Engineer: The target is a NUDIX domain-containing protein from an uncultured Tenacibaculum species: MKIVKEYSSGGVIFRKVDNKNKEVLLIRVRKNGFELPKGHIEQGESESQAAIRECKEEVGIINDLVLGDKVGEIAYSFISENKTIQKKVSYYSITFSGVFNYIKPKNTREIIWISERELETIELVNEELRSIIAKCLL

The starting design is a 68-residue minibinder: PPDPYLTPRERYLRLLNRMLDAYERFARERASGEGGEADRELDELDRQFPPGADPSDELRRLRRERRQ

Backbone model:
């Protein structure tokens, strides 16, 4: 079976609720849980450029995003079109300071902001995401 | 089993396009308060991917292309 490597970037979009509390934006695309916005790194893009672009496109936030540091990576494999896809997703912290307004769905069934407490129990598509998200909330 | 006259690529693209159409219907149903037909269709389409598949990035790319 052919092996194909895919590289994506995504963002941990967080906002300050008050002096000590933050929330992070999660999306649900499919039935199996929440995840971070992400997408393919395009030709000529850096990881960080892809992260900010995909966050803007996926969640419809046009302004008030500030790129921060790389938080971590997740690697996994799956089968698609009779190929083995070996995927790596790089995640960057991204600060949002604007007013969040709903924009028409972008292949998304749900978009939510969660607190640190909610992170303990929320269902994630990949449990490795929990540690990545925690780095930005704590 | 997949439609036997389609190549694997054609079958995959058909599935992705059906998902995009269903997401649009899902949004309309949610806004109108009507229940559940697009949601059930998304679940059915989702099941047609192999376990552990992550088509989300290709869906995002295809949506972008359709808008052009």
């Amino acid at each position: 079976m052919k092996i194909v490597k895919e590289y994506s970037s995504g963002g941990v979009i967080f906002r300050k609720v008050d002096n000590k509390n933050k929330e992070v934006l999660l999306i649900r695309v499919r039935k199996n849980g929440f995840e971070l916005p992400k997408g393919h790194i395009e030709q000529g893009e850096s990881e960080s450029q892809a992260a900010i672009r995909e966050c803007k496109e996926e969640v419809g936030i046009i302004n008030d995003l500030v790129l921060g540091d790389k938080v971590g990576e997740i690697a996994y494999s799956f089968i698609s079109e009779n190929k083995t896809i070996q995927k790596k997703v790089s995640y960057y912290s991204i600060t949002f300071s604007g007013v969040f307004n709903y924009i028409k769905p972008k292949n998304t069934r749900e978009i939510i902001w969660i607190s640190e407490r909610e992170l303990e129990t929320i269902e994630l598509v990949n449990e490795e995401l929990r540690s990545i998200i925690a780095k930005c909330l704590l | 089993p997949p439609d036997p006259y389609l190549t694997p690529r054609e079958r995959y693209l058909r599935l992705l396009n059906r998902m995009l159409d269903a997401y649009e219907r899902f949004a309309r149903e949610r806004a109108s308060g009507e229940g559940g037909e697009a949601d059930r269709e998304l679940d059915e389409l989702d099941r047609q991917f192999p376990p552990g598949a992550d088509p989300s990035d290709e869906l995002r790319r295809l949506r972008r292309e359709r808008r052009q």

Where do they meet?

Analyst: The binder's three helices and a loop cover a highly charged site, including the target's Arg30, Lys38 and Arg109 and the acidic Glu54, Glu57 and Glu58. All structures and effects here are computed predictions, not measurements.

Engineer: Binder Asp54 forms a salt bridge with target Lys38 and touches Tyr76 and Phe78. Binder Asp57 pairs with Lys38 and Lys87 and hydrogen-bonds to Ser8. Is Asp54 to Phe with Asp57 to Gln a gain-of-binding variant?

Analyst: No, predicted binding falls sharply, and the binder has no reliable placement. The lysines probably need an acidic partner, though the two edits can't be separated.

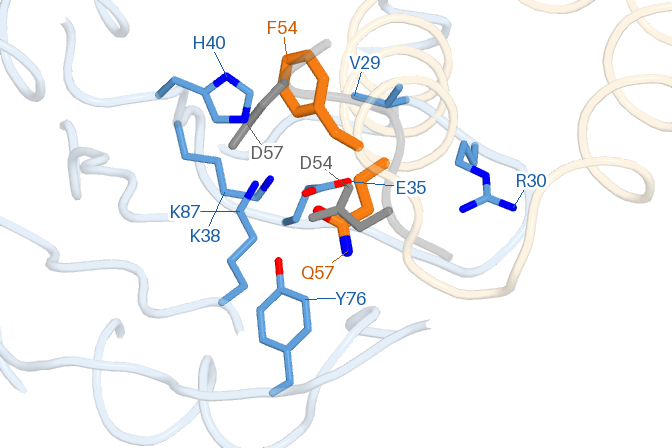
Asp54 to Phe and Asp57 to Gln, overlaid on the earlier pose near target Lys38 and Lys87, with old side chains gray, new ones orange and target residues blue. Only one of the repeated predictions is pictured each time, with dashes for its possible hydrogen bonds; only those that persist from model to model count as bonds in the text.

Engineer: In helix 1, Tyr23 lies against target Asn107, Thr108 and Arg109 and hydrogen-bonds to the Val29 backbone. Does Tyr23 to Gln weaken the interaction?

Analyst: Yes, greatly, in the prediction. No convincing pose emerges, perhaps because glutamine lacks the ring's broad packing surface.

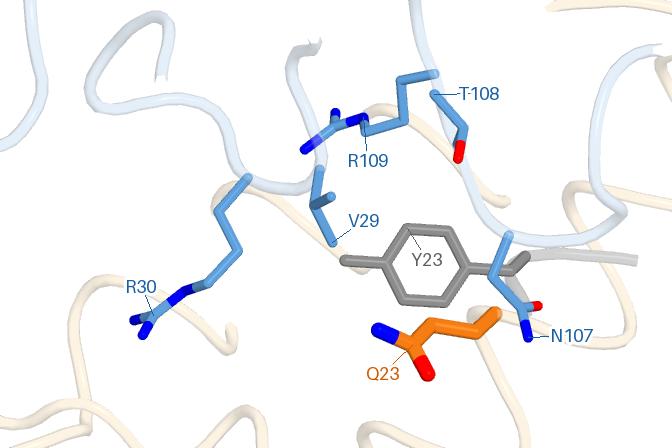
Tyr23 to Gln, with target Val29 and Asn107 to Arg109.

Engineer: Asp39, in helix 2, pairs with target Arg109. Could Asp39 to Trp weaken binding?

Analyst: Yes, it likely weakens it severely. The docking becomes uncertain; tryptophan may be too bulky here.

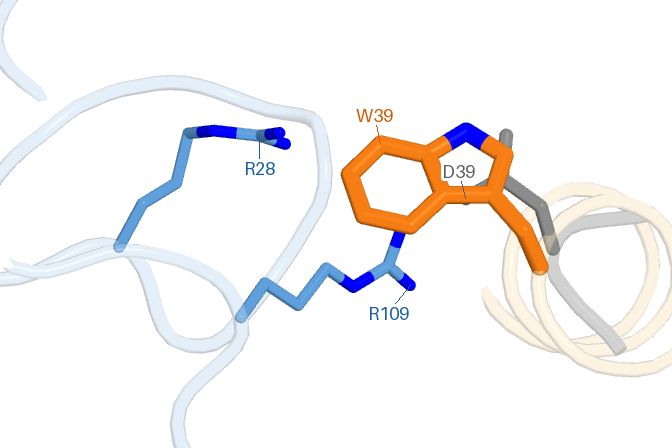
Asp39 to Trp, with target Arg28 and Arg109.

Engineer: Phe26, in helix 1, rests on that same arginine. Should Phe26 to Trp count as a gain?

Analyst: No, it is predicted to lose binding. Without a dependable pose, crowding by the larger ring is only a guess.

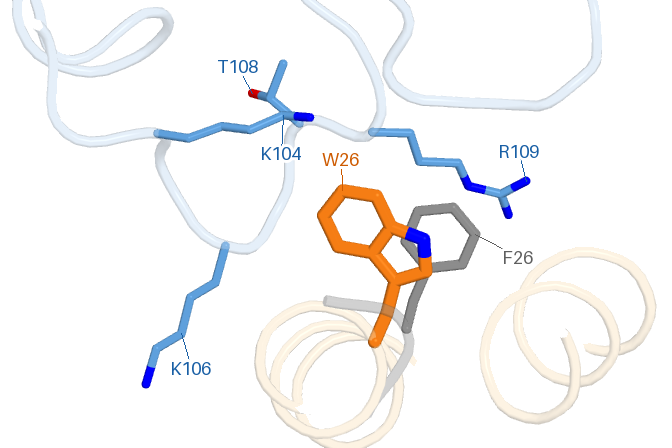
Phe26 to Trp, with target Lys106, Thr108 and Arg109.

Engineer: Pro55, at the start of helix 3, touches target Arg30. Does Pro55 to Leu, together with Asp39 to Ser at the Arg109 salt bridge, weaken the interaction?

Analyst: No, the modelled interaction tightens greatly, making this the best design so far. Ser39 only grazes Arg109, so that bridge is dispensable here. Leu55 still touches target Arg30, and binder Leu42, Asp46 and Phe49 gain backbone hydrogen bonds to Arg109 or Arg30. The binder may seat better, but neither edit can claim the credit alone.

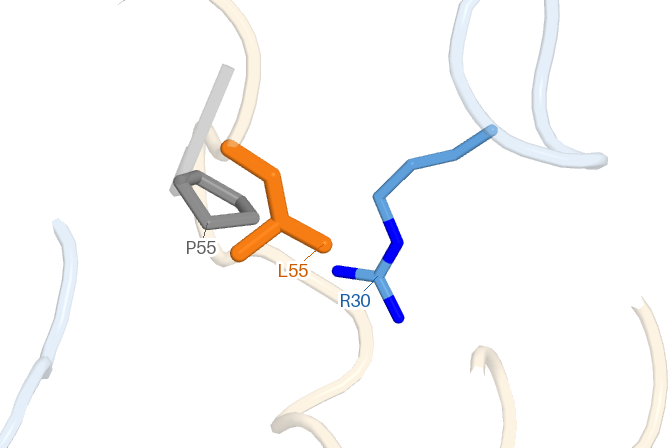
Pro55 to Leu, with target Arg30.

Engineer: With both edits kept, could Tyr23 to Phe weaken binding? The tyrosine still contacts target Val29 and Asn107 to Arg109.

Analyst: Unlikely; predicted binding stays similar, and Tyr23 remains. Phenylalanine loses the Val29 hydrogen bond but keeps the packing, suggesting that the ring matters more than the hydroxyl.

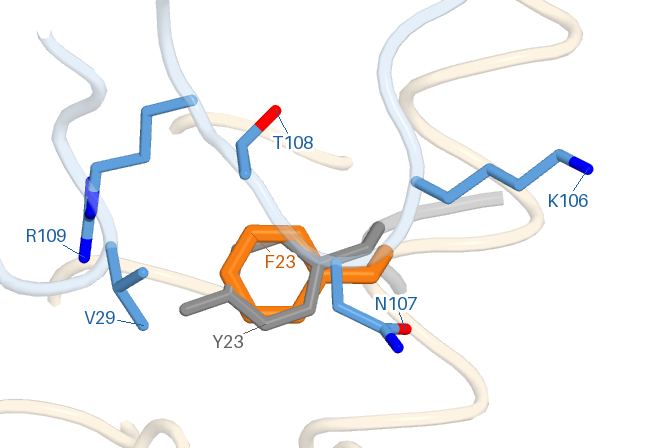
Tyr23 to Phe, with target Val29 and Asn107 to Arg109.

Engineer: The backbone of loop residue Pro50 hydrogen-bonds to target Arg30, and binder Glu58 sits near the like-charged target Glu6. Is Pro50 to Ile with Glu58 to Ile a gain?

Analyst: No, a large loss is predicted. Ile50 keeps the backbone bond and Ile58 meets target Phe78, but binder Asp57 loses its bridge to Lys38. Either edit might disturb that neighbourhood.

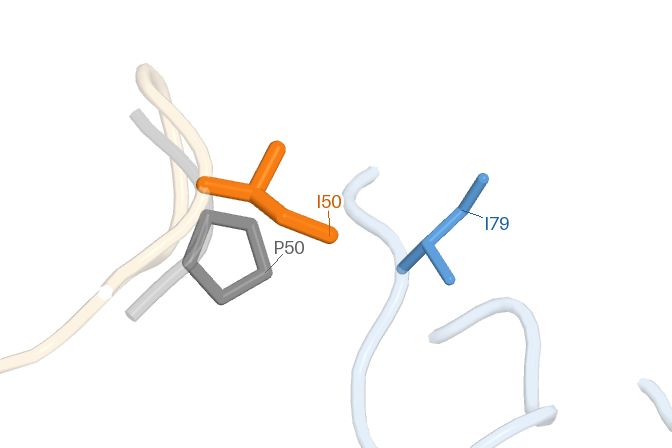
Pro50 to Ile, with target Ile79.

Engineer: Arg47, in helix 2, has no lasting target contact. Does Arg47 to Asp weaken the interaction?

Analyst: No, the computed interaction tightens, and this becomes the best design so far. Asp47 pairs with target Lys31, and binder Ser56 gains a hydrogen bond to Glu35. Reversing the charge probably suits this basic loop.

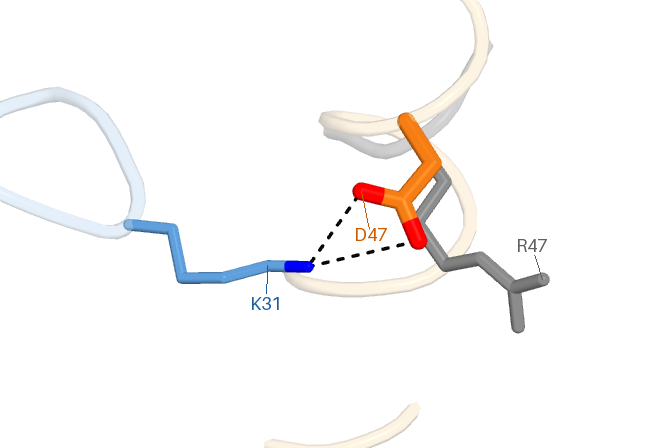
Arg47 to Asp, with target Lys31.

Engineer: Tyr23 covers target Asn107 to Arg109, while Arg63, in helix 3, leans on Lys106 and Asn107. Could Tyr23 to Glu with Arg63 to Lys weaken binding?

Analyst: Yes, it likely weakens it a great deal. Each new residue touches only Asn107. Losing the ring would fit the glutamine result, though Lys63 may contribute.

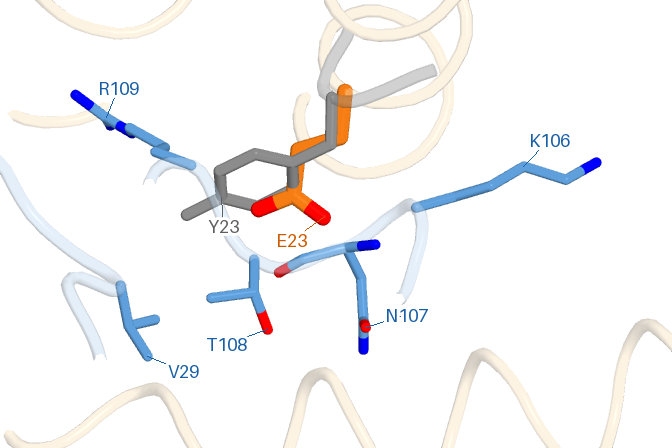
Tyr23 to Glu, with target Val29 and Lys106 to Arg109.

Engineer: The binder's own Arg30, in helix 1, hydrogen-bonds to the backbone of target Arg109. Is Arg30 to Pro a gain?

Analyst: No, predicted binding drops. Proline makes no steady contact and may distort the helix; new contacts from binder Phe26 to target Lys104 don't appear to compensate.

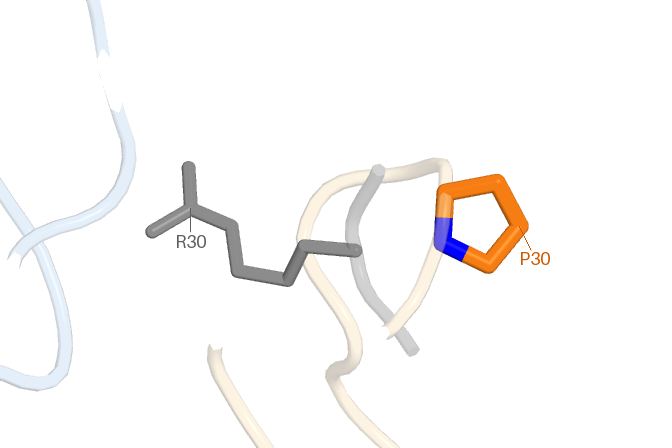
Binder Arg30 to Pro, with the old binder overlaid on the new pose and no target residue close enough to draw.

Engineer: Glu65, in helix 3, has no regular partner on the target. Does Glu65 to Gln weaken the interaction?

Analyst: No, the modelled interaction is essentially unaffected, and Glu65 stays. Glutamine finds no partner either, so this charge probably matters little.

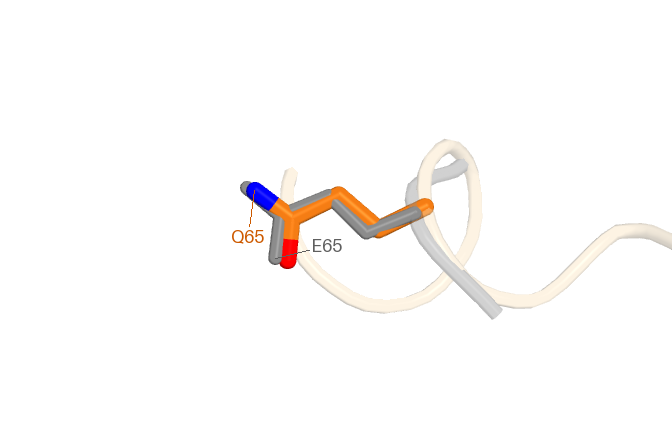
Glu65 to Gln, with no target residue near enough to show.

Engineer: Could Phe26 to Leu, at the contact with target Arg109, weaken binding?

Analyst: Unlikely; it is predicted to strengthen it, giving the best design so far. Leucine still rests on Arg109. The smaller hydrophobic side chain may fit more comfortably, but the contacts don't explain the gain.

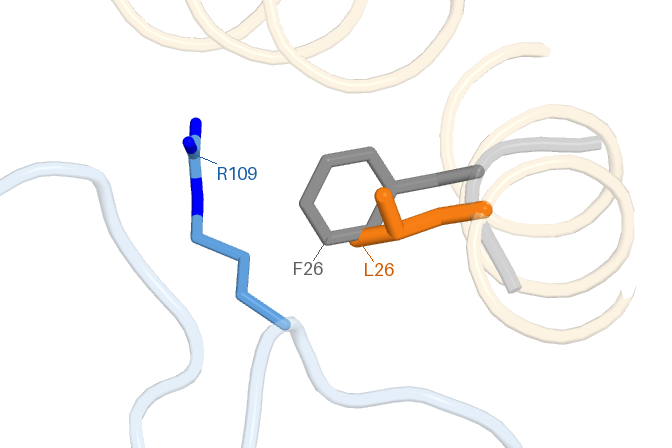
Phe26 to Leu, with target Arg109.

Engineer: Arg64, in helix 3, bridges to target Glu42, Glu54 and Glu57, though it is also near Arg53. Should Arg64 to Phe be considered a gain?

Analyst: No, it loses predicted binding. Phenylalanine holds no stable contact, presumably because this acidic patch favors a positive charge.

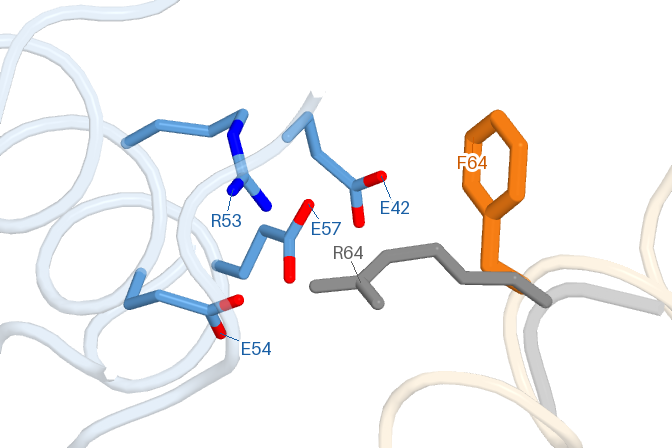
Arg64 to Phe, with target Glu42, Arg53, Glu54 and Glu57.

Engineer: Asp43, in helix 2, touches target Lys31 and pairs with Arg109, which Tyr23 also contacts. Does Tyr23 to Leu with Asp43 to Gly weaken the interaction?

Analyst: Yes, the prediction is much weaker. Leu23 keeps the packing but not the Val29 bond, while Gly43 scarcely reaches Arg109. The lost salt bridge, glycine's flexibility or the missing ring could each be responsible.

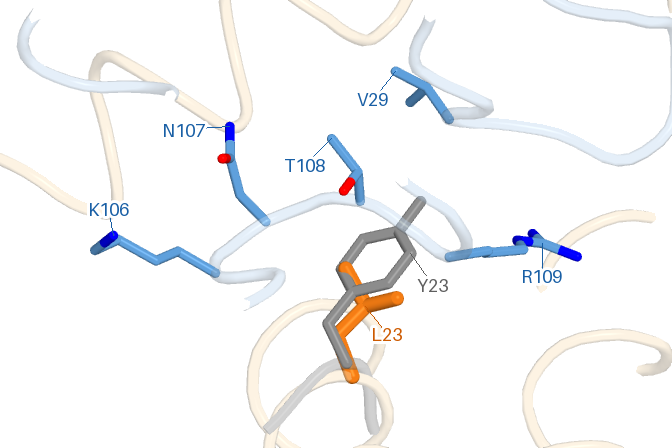
Tyr23 to Leu, with target Val29 and Lys106 to Arg109.

Engineer: Leu59, in helix 3, just brushes target Val29 and Asn107. Could Leu59 to Lys weaken binding?

Analyst: Yes, it likely does. Lysine packs against both and hydrogen-bonds to the Asn107 backbone, but binder Arg60 loses its bond to the Lys38 backbone, and Arg63 leaves Lys106. The new contacts seem to come at the neighbours' expense.

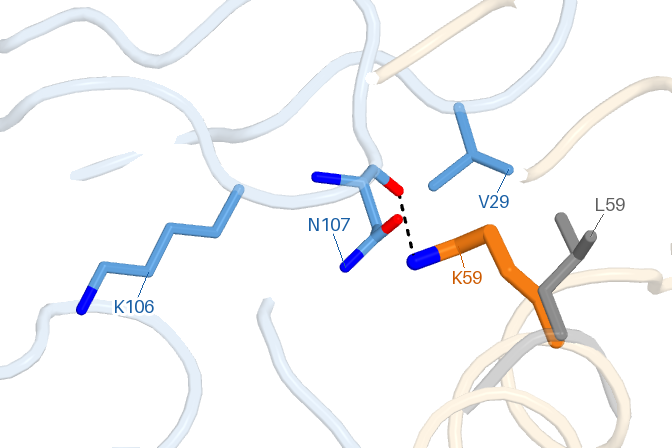
Leu59 to Lys, with target Val29, Lys106 and Asn107.

Engineer: Leu26 touches target Arg109, and Arg64 holds the glutamate patch. Is Leu26 to Thr with Arg64 to Trp a gain?

Analyst: No, predicted binding falls steeply. Neither new residue keeps a steady contact. Losing the charge echoes the Phe64 result, and threonine may be too short, but their shares are unknown.

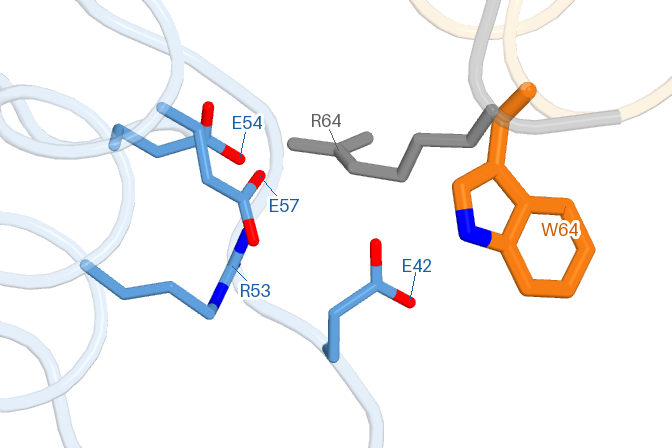
Arg64 to Trp, with target Glu42, Arg53, Glu54 and Glu57.

Engineer: Which design is best overall?

Analyst: The one carrying Phe26 to Leu, Asp39 to Ser, Arg47 to Asp and Pro55 to Leu. Its interface is confidently modelled, and its predicted binding is far better than the start's: PPDPYLTPRERYLRLLNRMLDAYERLARERASGEGGEASRELDELDDQFPPGADLSDELRRLRRERRQ

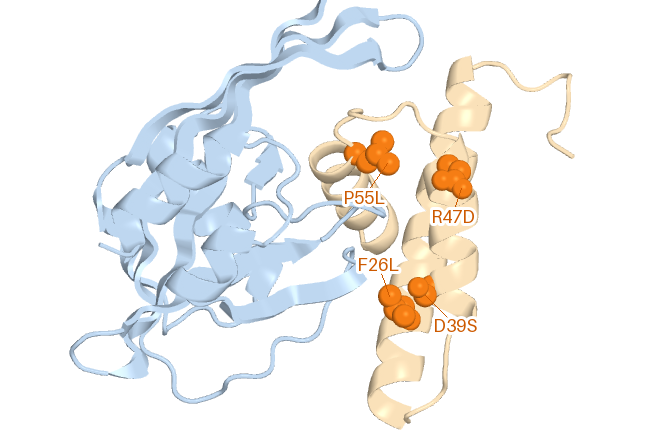
The final complex, with the target pale blue, the binder pale orange and the changed side chains as orange spheres.

Engineer: What does this target want from a binder?

Analyst: The predictions favor matched charges: binder Asp43, Asp46 and Asp47 facing target Arg30, Lys31 and Arg109; binder Asp54 and Asp57 facing Lys38 and Lys87; and binder Arg64 facing the glutamate patch. Of these, only positions 47 and 64 are tested alone.

Around target Arg109, they favor tyrosine or phenylalanine at binder position 23, leucine at 26 and arginine at 30. Ser39 and Leu55 are supported as a pair.

They disfavor tryptophan at 26 or 39, polar replacements for the ring at 23, proline at 30, lysine at 59, aromatics at 64, and isoleucines at 50 and 58 together.